# Fitting a minibinder to a bacterial leucine rich repeat variant

How does a small protein hold on to a surface that is both oily and charged? Aromatic rings favor being covered, whereas charged groups give up their water reluctantly unless a partner is waiting. Our target, a bacterial protein known as a leucine rich repeat variant, set the two side by side on a mostly helical face.

The target sequence: MITSAEEFVRLRTSKNPEEYFRAAWDDAPLDVWHEVIQNYPDMSFWVAQNKSVPVEILCILASHPEEEVRSMVASKNKLPEELQLKLASDPEFFVRQRIAYNKKATFKALQIISQDKDDELRAHVLKRISEGRYF

The starting minibinder, 70 residues long: MSEEEKRKKERFELKDELTEQILEADDDLFPILKLINAGKYDVEKYKEILAKNPNPHSEKIIELLEKLAQ

Computed backbone of the complex, before any changes:
């Protein structure tokens, strides 16, 4: 378990594979995740990438100004439907694409993208819906 | 259907499958996904990334990139 924001940053920036593997997989207390986001904003992408990060933190990062951070949030299998719907309407193509290809995307989230301005994204989602590949 | 329309549909289906494979493989493939979204299919750059982070989708991704780069 990661026990401080400084420990997360050290692990993530280490050249030791075992250490940056821990940054990708280890859990941390909720207040540690908050401290990383507040005090080390450049780490927000890596917070979103972490496989143990709680949904509460994903909710915060879903409004992050950088599309790469929001796109990482959109990739999560545990993303609640409310956040899927929000990100399916994101102004950035890359974020909407991540929802369209998310294996746990709900029917409602895919319905939003079925009317997307991008022809290829619409085509993907319409095929996925016709094949019943949604939750 | 014209020959041009058949080719566009085939390339769309290859790109769609490639995108799906990349997004299933690992989060570390974000730089390649950005290139694919820009219509750039750089097989050698992908092979460099895979050498550092092997995954079970690698062979299929390389195959699709090679088809799209033609």
């Amino acid at each position: 378990m990661i026990t401080s924001a400084e420990e997360f940053v050290r692990l993530r920036t280490s050249k030791n594979p075992e250490e940056y593997f821990r940054a990708a997989w280890d859990d941390a207390p909720l207040d540690v995740w908050h401290e990383v986001i507040q005090n080390y904003p450049d780490m927000s992408f890596w917070v979103a990438q972490n496989k143990s990060v709680p949904v509460e933190i994903l909710c915060i990062l879903a409004s992050h100004p950088e599309e790469e951070v929001r796109s990482m949030v959109a990739s999560k299998n545990k993303l609640p439907e409310e956040l899927q719907l929000k990100l399916a309407s994101d102004p950035e193509f890359f974020v909407r694409q991540r929802i369209a290809y998310n294996k746990k995307a709900t029917f409602k989230a895919l319905q939003i993208i079925s009317q997307d301005k991008d022809d290829e994204l619409r085509a993907h989602v319409l095929k996925r819906i016709s094949e019943g590949r949604y939750f | 259907m014209s020959e041009e329309e058949k080719r566009k549909k085939e390339r769309f289906e290859l790109k769609d499958e490639l995108t799906e494979q990349i997004l299933e493989a690992d989060d570390d493939l974000f730089p390649i996904l950005k290139l694919i979204n820009a219509g750039k299919y750089d097989v050698e750059k992908y092979k460099e990334i895979l050498a550092k982070n092997p995954n079970p989708h690698s062979e299929k991704i390389i195959e699709l990139l090679e088809k799209l780069a033609q």

Every structure and every effect on binding here was predicted by computer, not measured.

The binder met the target with its first two helices and the loop between them. At each step, a script made one swap in the working design, meaning the best binder so far, and only an improvement was carried forward.

## Leu33→Phe

Against the starting design, Leu33→Phe was predicted to lose on binding. Leu33, on the binder's second helix, had rested against target Phe94. With phenylalanine there, the binder could not be placed reliably on the target. Perhaps the larger, rigid ring did not fit the space that leucine occupied. Leucine stayed.

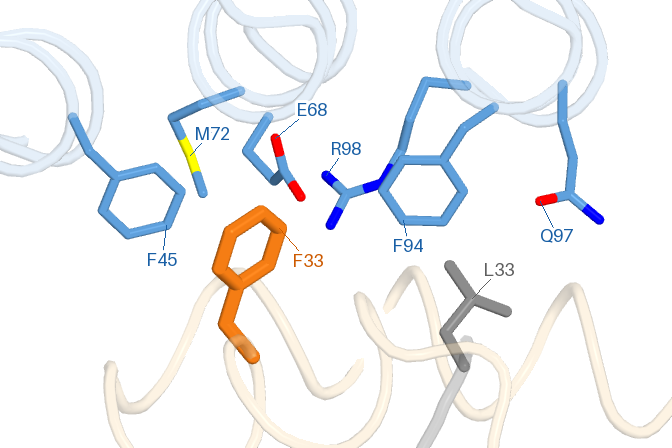
Leu33→Phe laid onto the earlier pose, with the old side chain gray, the new one orange, and target residues, including Phe94, Gln97 and Arg98, blue. Each close-up shows one of several predicted models, with close polar atoms joined by dashes; a bond that most other predictions lack is treated as absent in the text.

## Asn37→Lys

The thing to know about Asn37→Lys is that it strengthened the predicted interaction. On the second helix, asparagine had touched target Phe93 and hydrogen-bonded to target Gln97. Lysine gave up that bond, lay against the target's Phe93 and Phe94, and formed a salt bridge with its Asp118.

Lysine plausibly suited this spot because it offered a hydrocarbon stem to the rings and a positive tip to the acid. Although binder Asp16 stopped packing against target His124, Lys37 joined the working design.

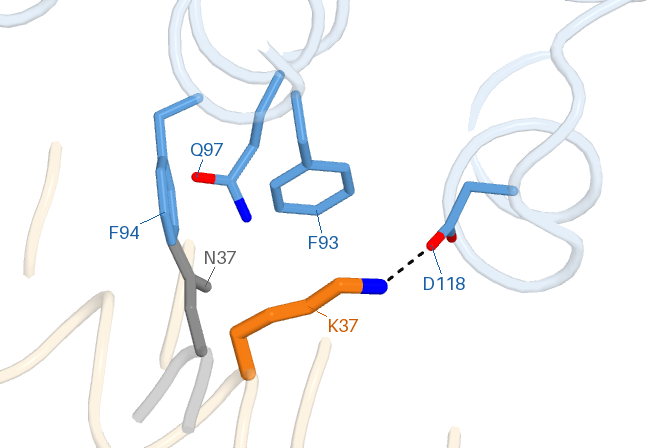
Asn37→Lys with target Phe93, Phe94, Gln97 and Asp118.

## Asp28→Arg

Relative to the working design, Asp28→Arg made an equivalent binder in the prediction. This loop aspartate had only grazed target Phe45 and Trp46, and arginine found no lasting partner. Binder Phe30 also lost touch with target Glu67, at no evident cost. The swap was not kept.

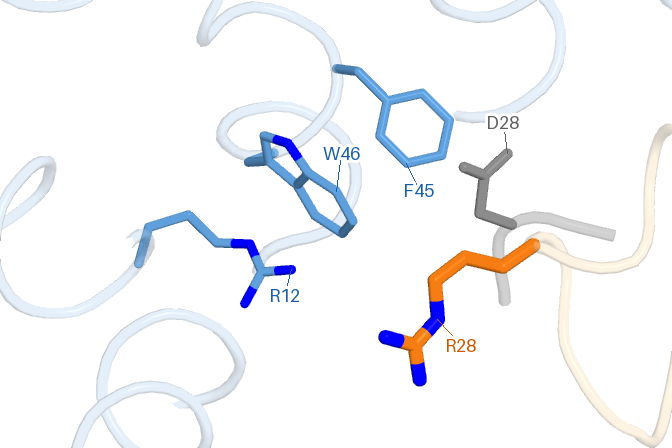
Asp28→Arg with target Arg12, Phe45 and Trp46.

## Phe12→Trp

Against the working design, Phe12→Trp likely tied on computed binding. From the first helix, either ring lay against target Glu120, Ala123 and His124. Tryptophan's extra area reached no new partner, which may be why it brought no advantage. Phenylalanine remained.

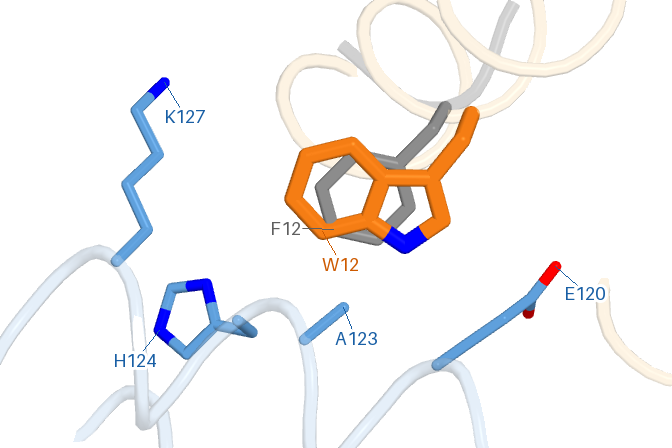
Phe12→Trp beside target Glu120, Ala123, His124 and Lys127.

## Thr19→Ile

Thr19→Ile strengthened the modelled interaction with the target. This first-helix position touched target Gln97 and Tyr101 both before and after, so the partners alone did not explain the gain. Isoleucine replaces threonine's hydroxyl with an ethyl group, which may have covered the tyrosine ring better, and it also sits more comfortably in a helix. The working design now carried Thr19→Ile/Asn37→Lys.

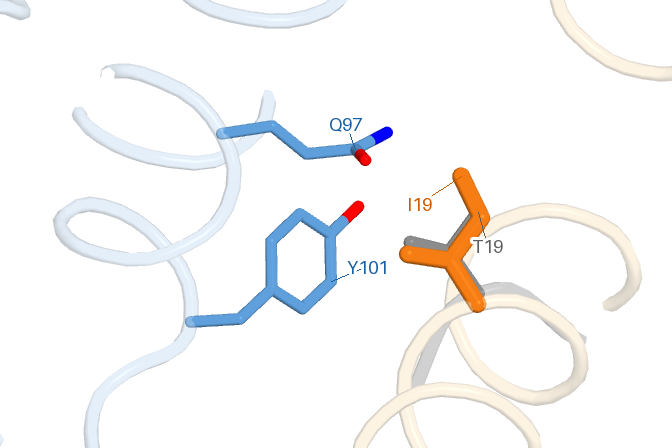
Thr19→Ile with target Gln97 and Tyr101.

## Glu24→Leu

Compared with that design, Glu24→Leu was predicted to make a poorer binder. Glutamate, on the first helix, had formed a salt bridge with target Lys103, whereas leucine held no consistent contact. Binder Asp16 regained its packing against target His124, but that apparently could not make up for the missing charge pair. Glutamate stayed.

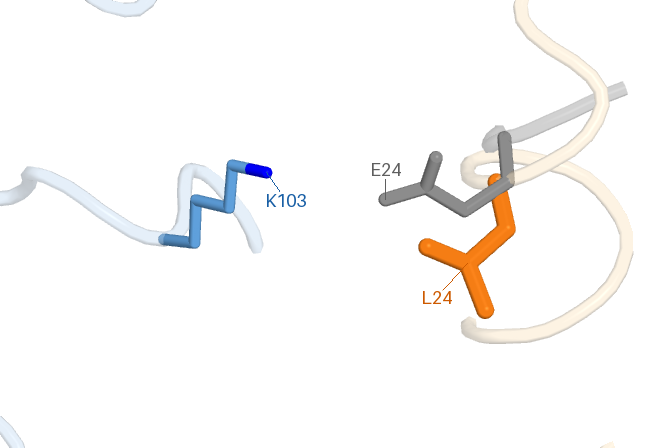
Glu24→Leu with target Lys103.

## Asp28→Arg in the Ile19 background

Tried against the newer working design, Asp28→Arg lost on predicted binding. Aspartate had merely brushed target Phe45, and arginine again engaged nothing steadily, so the contacts did not explain the loss. The same swap had tied earlier, a reminder that a result need not transfer between backgrounds. It was set aside.

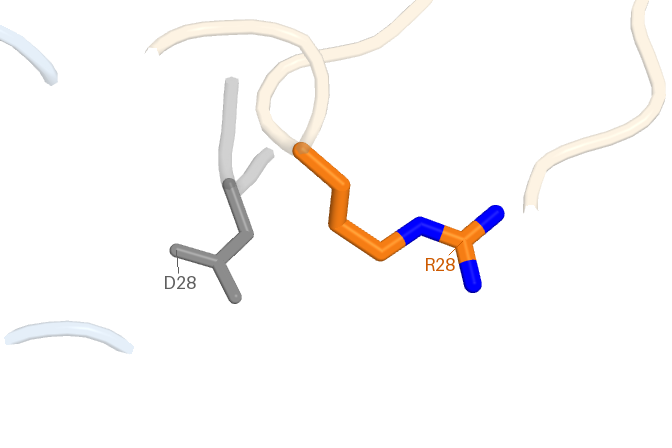
Asp28→Arg, with no target residue near enough to be drawn.

## Asp26→Glu

The thing to know about Asp26→Glu is that it weakened the computed interaction. In the working design, this loop aspartate had no regular partner on the target. Glutamate gained a backbone hydrogen bond to target Gln49 and a salt bridge with target Lys51, while binder Glu24 added packing against target Lys103.

Those gains did not account for the result. The longer side chain may have imposed a cost on the loop's shape, and the swap was dropped.

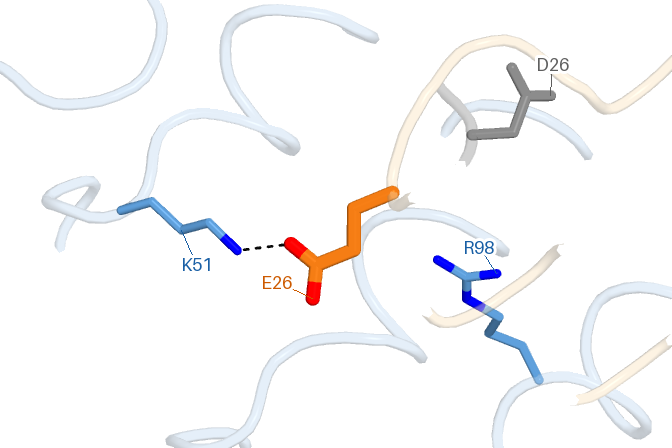
Asp26→Glu near target Lys51 and Arg98.

## Asp27→Pro

Relative to the working design, Asp27→Pro made a far poorer binder by prediction. The loop aspartate had rested against target Phe45 and Gln49, but the proline variant yielded no trustworthy bound arrangement. Proline restricts the backbone and removes its amide hydrogen, so it may have distorted the link between the helices. Aspartate was retained.

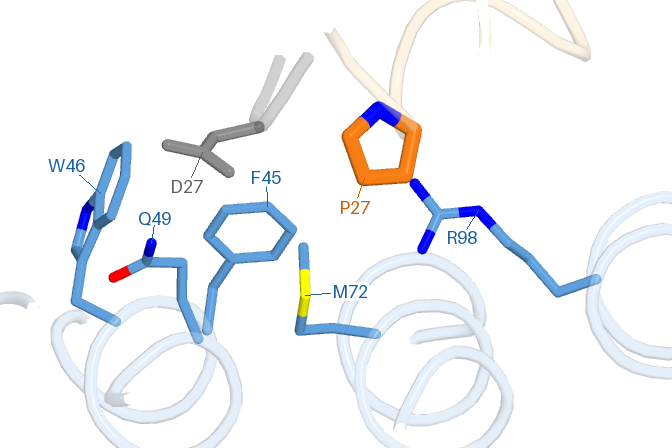
Asp27→Pro laid onto the earlier pose, with target Phe45, Trp46, Gln49, Met72 and Arg98.

## Leu33→Pro

Against the working design, Leu33→Pro was expected to lose heavily on binding. Where leucine had packed against target Phe94, proline scarcely reached the target's Phe94 and Gln97. Binder Phe30 lost target Glu67, although binder Lys34 gained a salt bridge to that acid and binder Glu24 settled against target Lys103.

Proline probably both stripped away hydrophobic contact and disturbed the second helix. It was not kept.

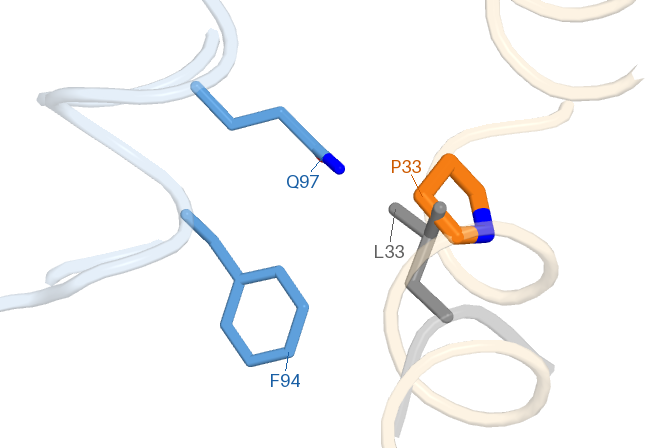
Leu33→Pro with target Phe94 and Gln97.

## Lys15→Gly

Lys15→Gly greatly weakened the predicted interaction. From the first helix, lysine had lain against target Glu120 and paired with its charge. Glycine offered no lasting contact, and the binder shifted on the target. Because glycine also tends to loosen helices, the damage could not be assigned to the lost salt bridge alone. Lysine stayed.

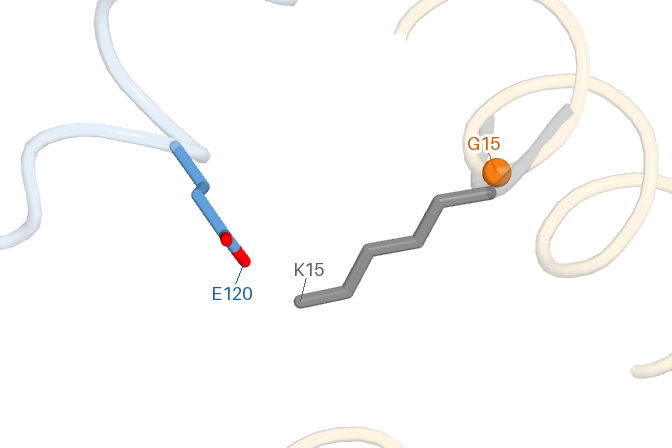
Lys15→Gly with target Glu120.

## Leu33→Lys

Next to the working design, Leu33→Lys was computed to be a much poorer binder. Leucine had leaned on target Phe94, while the lysine variant had no dependable placement from which to read contacts. Recall that lysine at binder position 37 had found an acid for its tip. Here it may have brought an unpaired charge into a greasy spot. The swap was discarded.

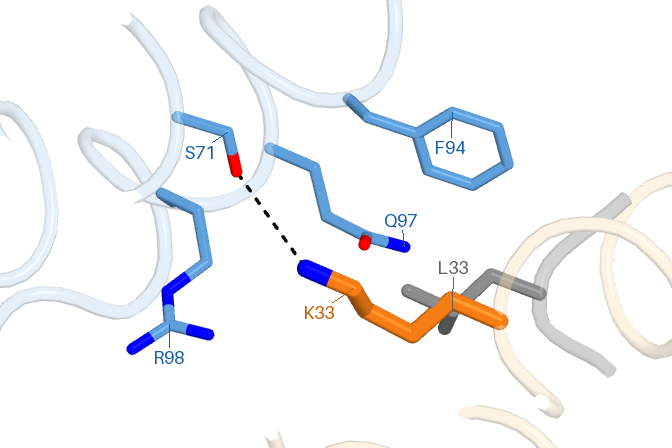
Leu33→Lys among target Ser71, Phe94, Gln97 and Arg98.

## Asp16→Leu

Against the working design, Asp16→Leu lost by a wide margin on modelled binding. This first-helix aspartate had hydrogen-bonded to target Tyr101 and His124 and also packed against the tyrosine. With leucine, the binder's position became uncertain. Leucine's side chain cannot make hydrogen bonds, which suggested that the site needed a polar group. The working design was unchanged.

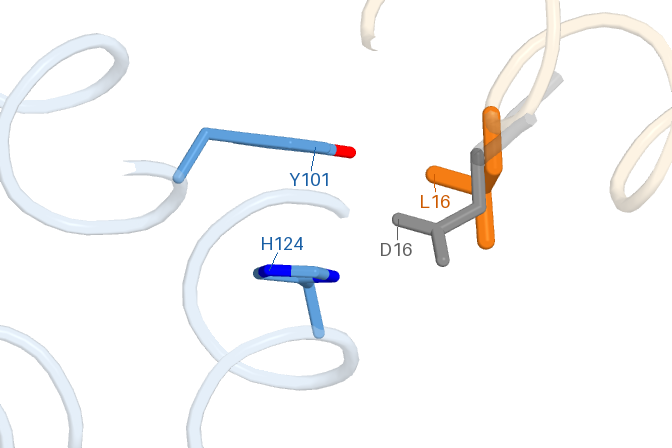
Asp16→Leu with target Tyr101 and His124.

## Leu33→Val

The thing to know about Leu33→Val is that it weakened the predicted interaction. Valine still touched target Phe94, but binder Phe30 came away from target Glu67 and Glu68, while binder Lys34 gained a salt bridge to target Glu67.

Shorter and less suited to a helix, valine may have altered how the second helix sat. Leucine remained, and the pattern suggested that hydrophobic character and shape both mattered: valine and phenylalanine hurt, but proline and lysine hurt far more.

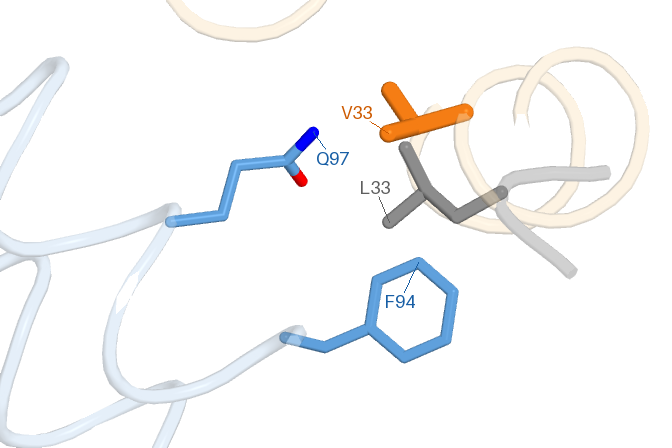
Leu33→Val beside target Phe94 and Gln97.

## Asp16→Glu

Relative to the working design, Asp16→Glu made a better binder in the prediction. Glutamate gave up aspartate's contacts with target Tyr101 but kept the hydrogen bond to target His124, packed against that histidine, and formed a salt bridge with target Lys127. The additional methylene apparently carried the same charge within reach of a positive partner. Glu16 joined Ile19 and Lys37 in the working design.

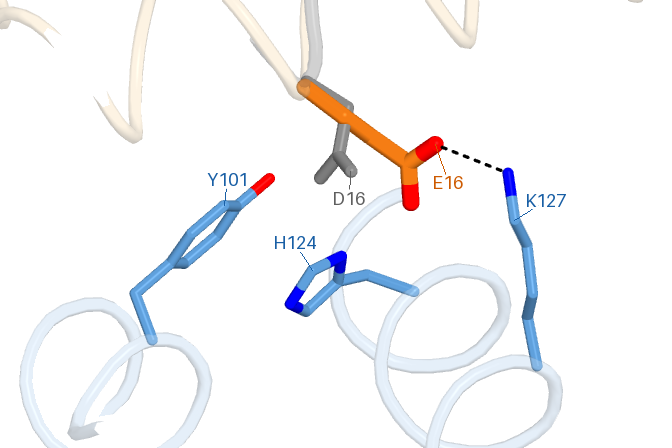
Asp16→Glu with target Tyr101, His124 and Lys127.

## Asp26→Leu

Against this updated design, Asp26→Leu was predicted to lose badly on binding. The loop aspartate now had a salt bridge with target Lys51, a residue that leucine only skimmed. Losing the charge probably contributed. Yet glutamate had made that same bridge and still fared worse, so aspartate's short length or its fit in the loop may also have mattered. Aspartate stayed.

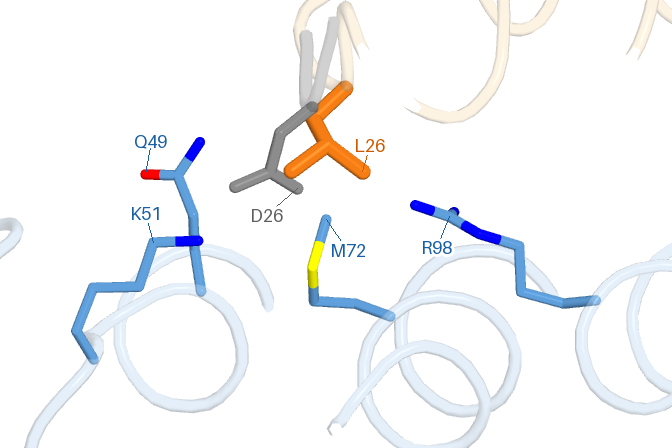
Asp26→Leu with target Gln49, Lys51, Met72 and Arg98.

## Lys34→Arg

Lys34→Arg left the computed interaction about where it was. On the second helix, lysine had rested against target Phe94. Arginine preserved that contact and added salt bridges with target Glu67 and Glu68. Such pairs may only have repaid the cost of shedding water and immobilizing a flexible side chain. The swap was not carried forward.

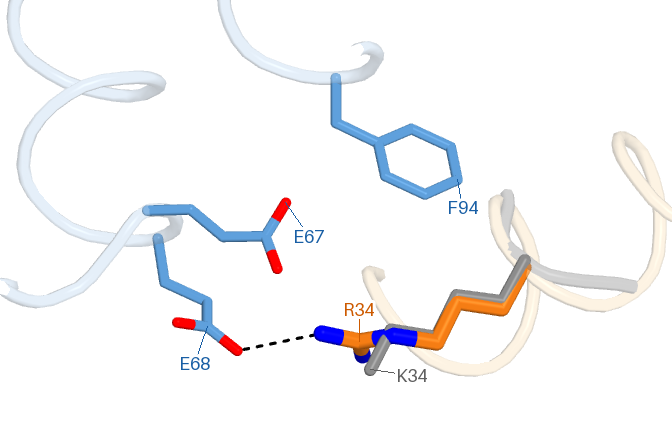
Lys34→Arg with target Glu67, Glu68 and Phe94.

## Glu16→Ser

Relative to the working design, Glu16→Ser was expected to make a poorer binder. Glutamate's hydrogen bond and packing with target His124 disappeared, as did its salt bridge with target Lys127. Serine made only glancing contact with target Tyr101 and His124. Polarity without reach or charge was apparently not enough, and glutamate was retained.

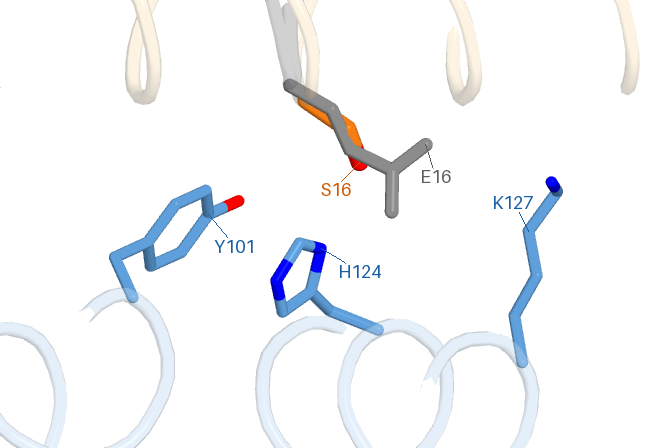
Glu16→Ser near target Tyr101, His124 and Lys127.

## The resulting design and the target's preferences

The best of the series carried Asp16→Glu/Thr19→Ile/Asn37→Lys. It was predicted to bind far better than the start, and its interface was modelled with confidence.

Its sequence: MSEEEKRKKERFELKEELIEQILEADDDLFPILKLIKAGKYDVEKYKEILAKNPNPHSEKIIELLEKLAQ

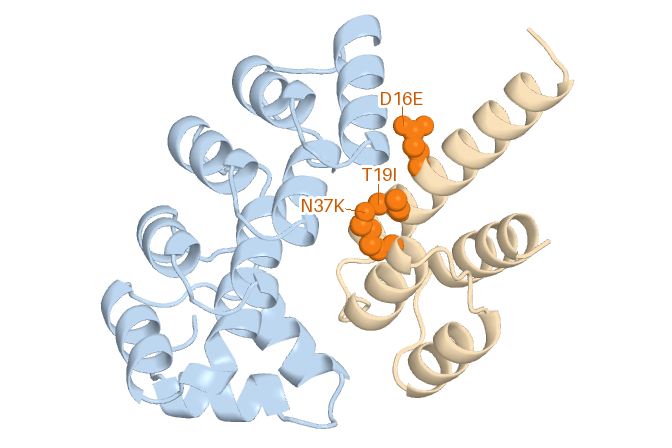
The whole final complex, with the target pale blue, the binder pale orange, and the side chains from Asp16→Glu/Thr19→Ile/Asn37→Lys as orange spheres.

So what did this target want? Over its aromatic rings, the predictions favored hydrocarbon of a fitting shape: isoleucine at binder position 19 against target Tyr101, and leucine at 33 against target Phe94. Lysine at 37 served both chemistries, covering target Phe93 and Phe94 while pairing with target Asp118. Binder Leu23 and Phe30 added packing, though neither was varied. Position 12 accepted phenylalanine or tryptophan, and position 34 lysine or arginine.

Around those contacts, the predictions favored complementary charges of suitable length: binder Lys15 for target Glu120, binder Glu16 for target Lys127 and the nearby His124, binder Glu24 for target Lys103, and binder Asp26 for target Lys51.

They disfavored trading those charges for greasy or tiny side chains, putting proline at 27 or 33, and giving position 33 a positive charge, a ring or a shorter branch. Nor did they reward every added salt bridge. In the binder's loop, no swap improved on the aspartates already there.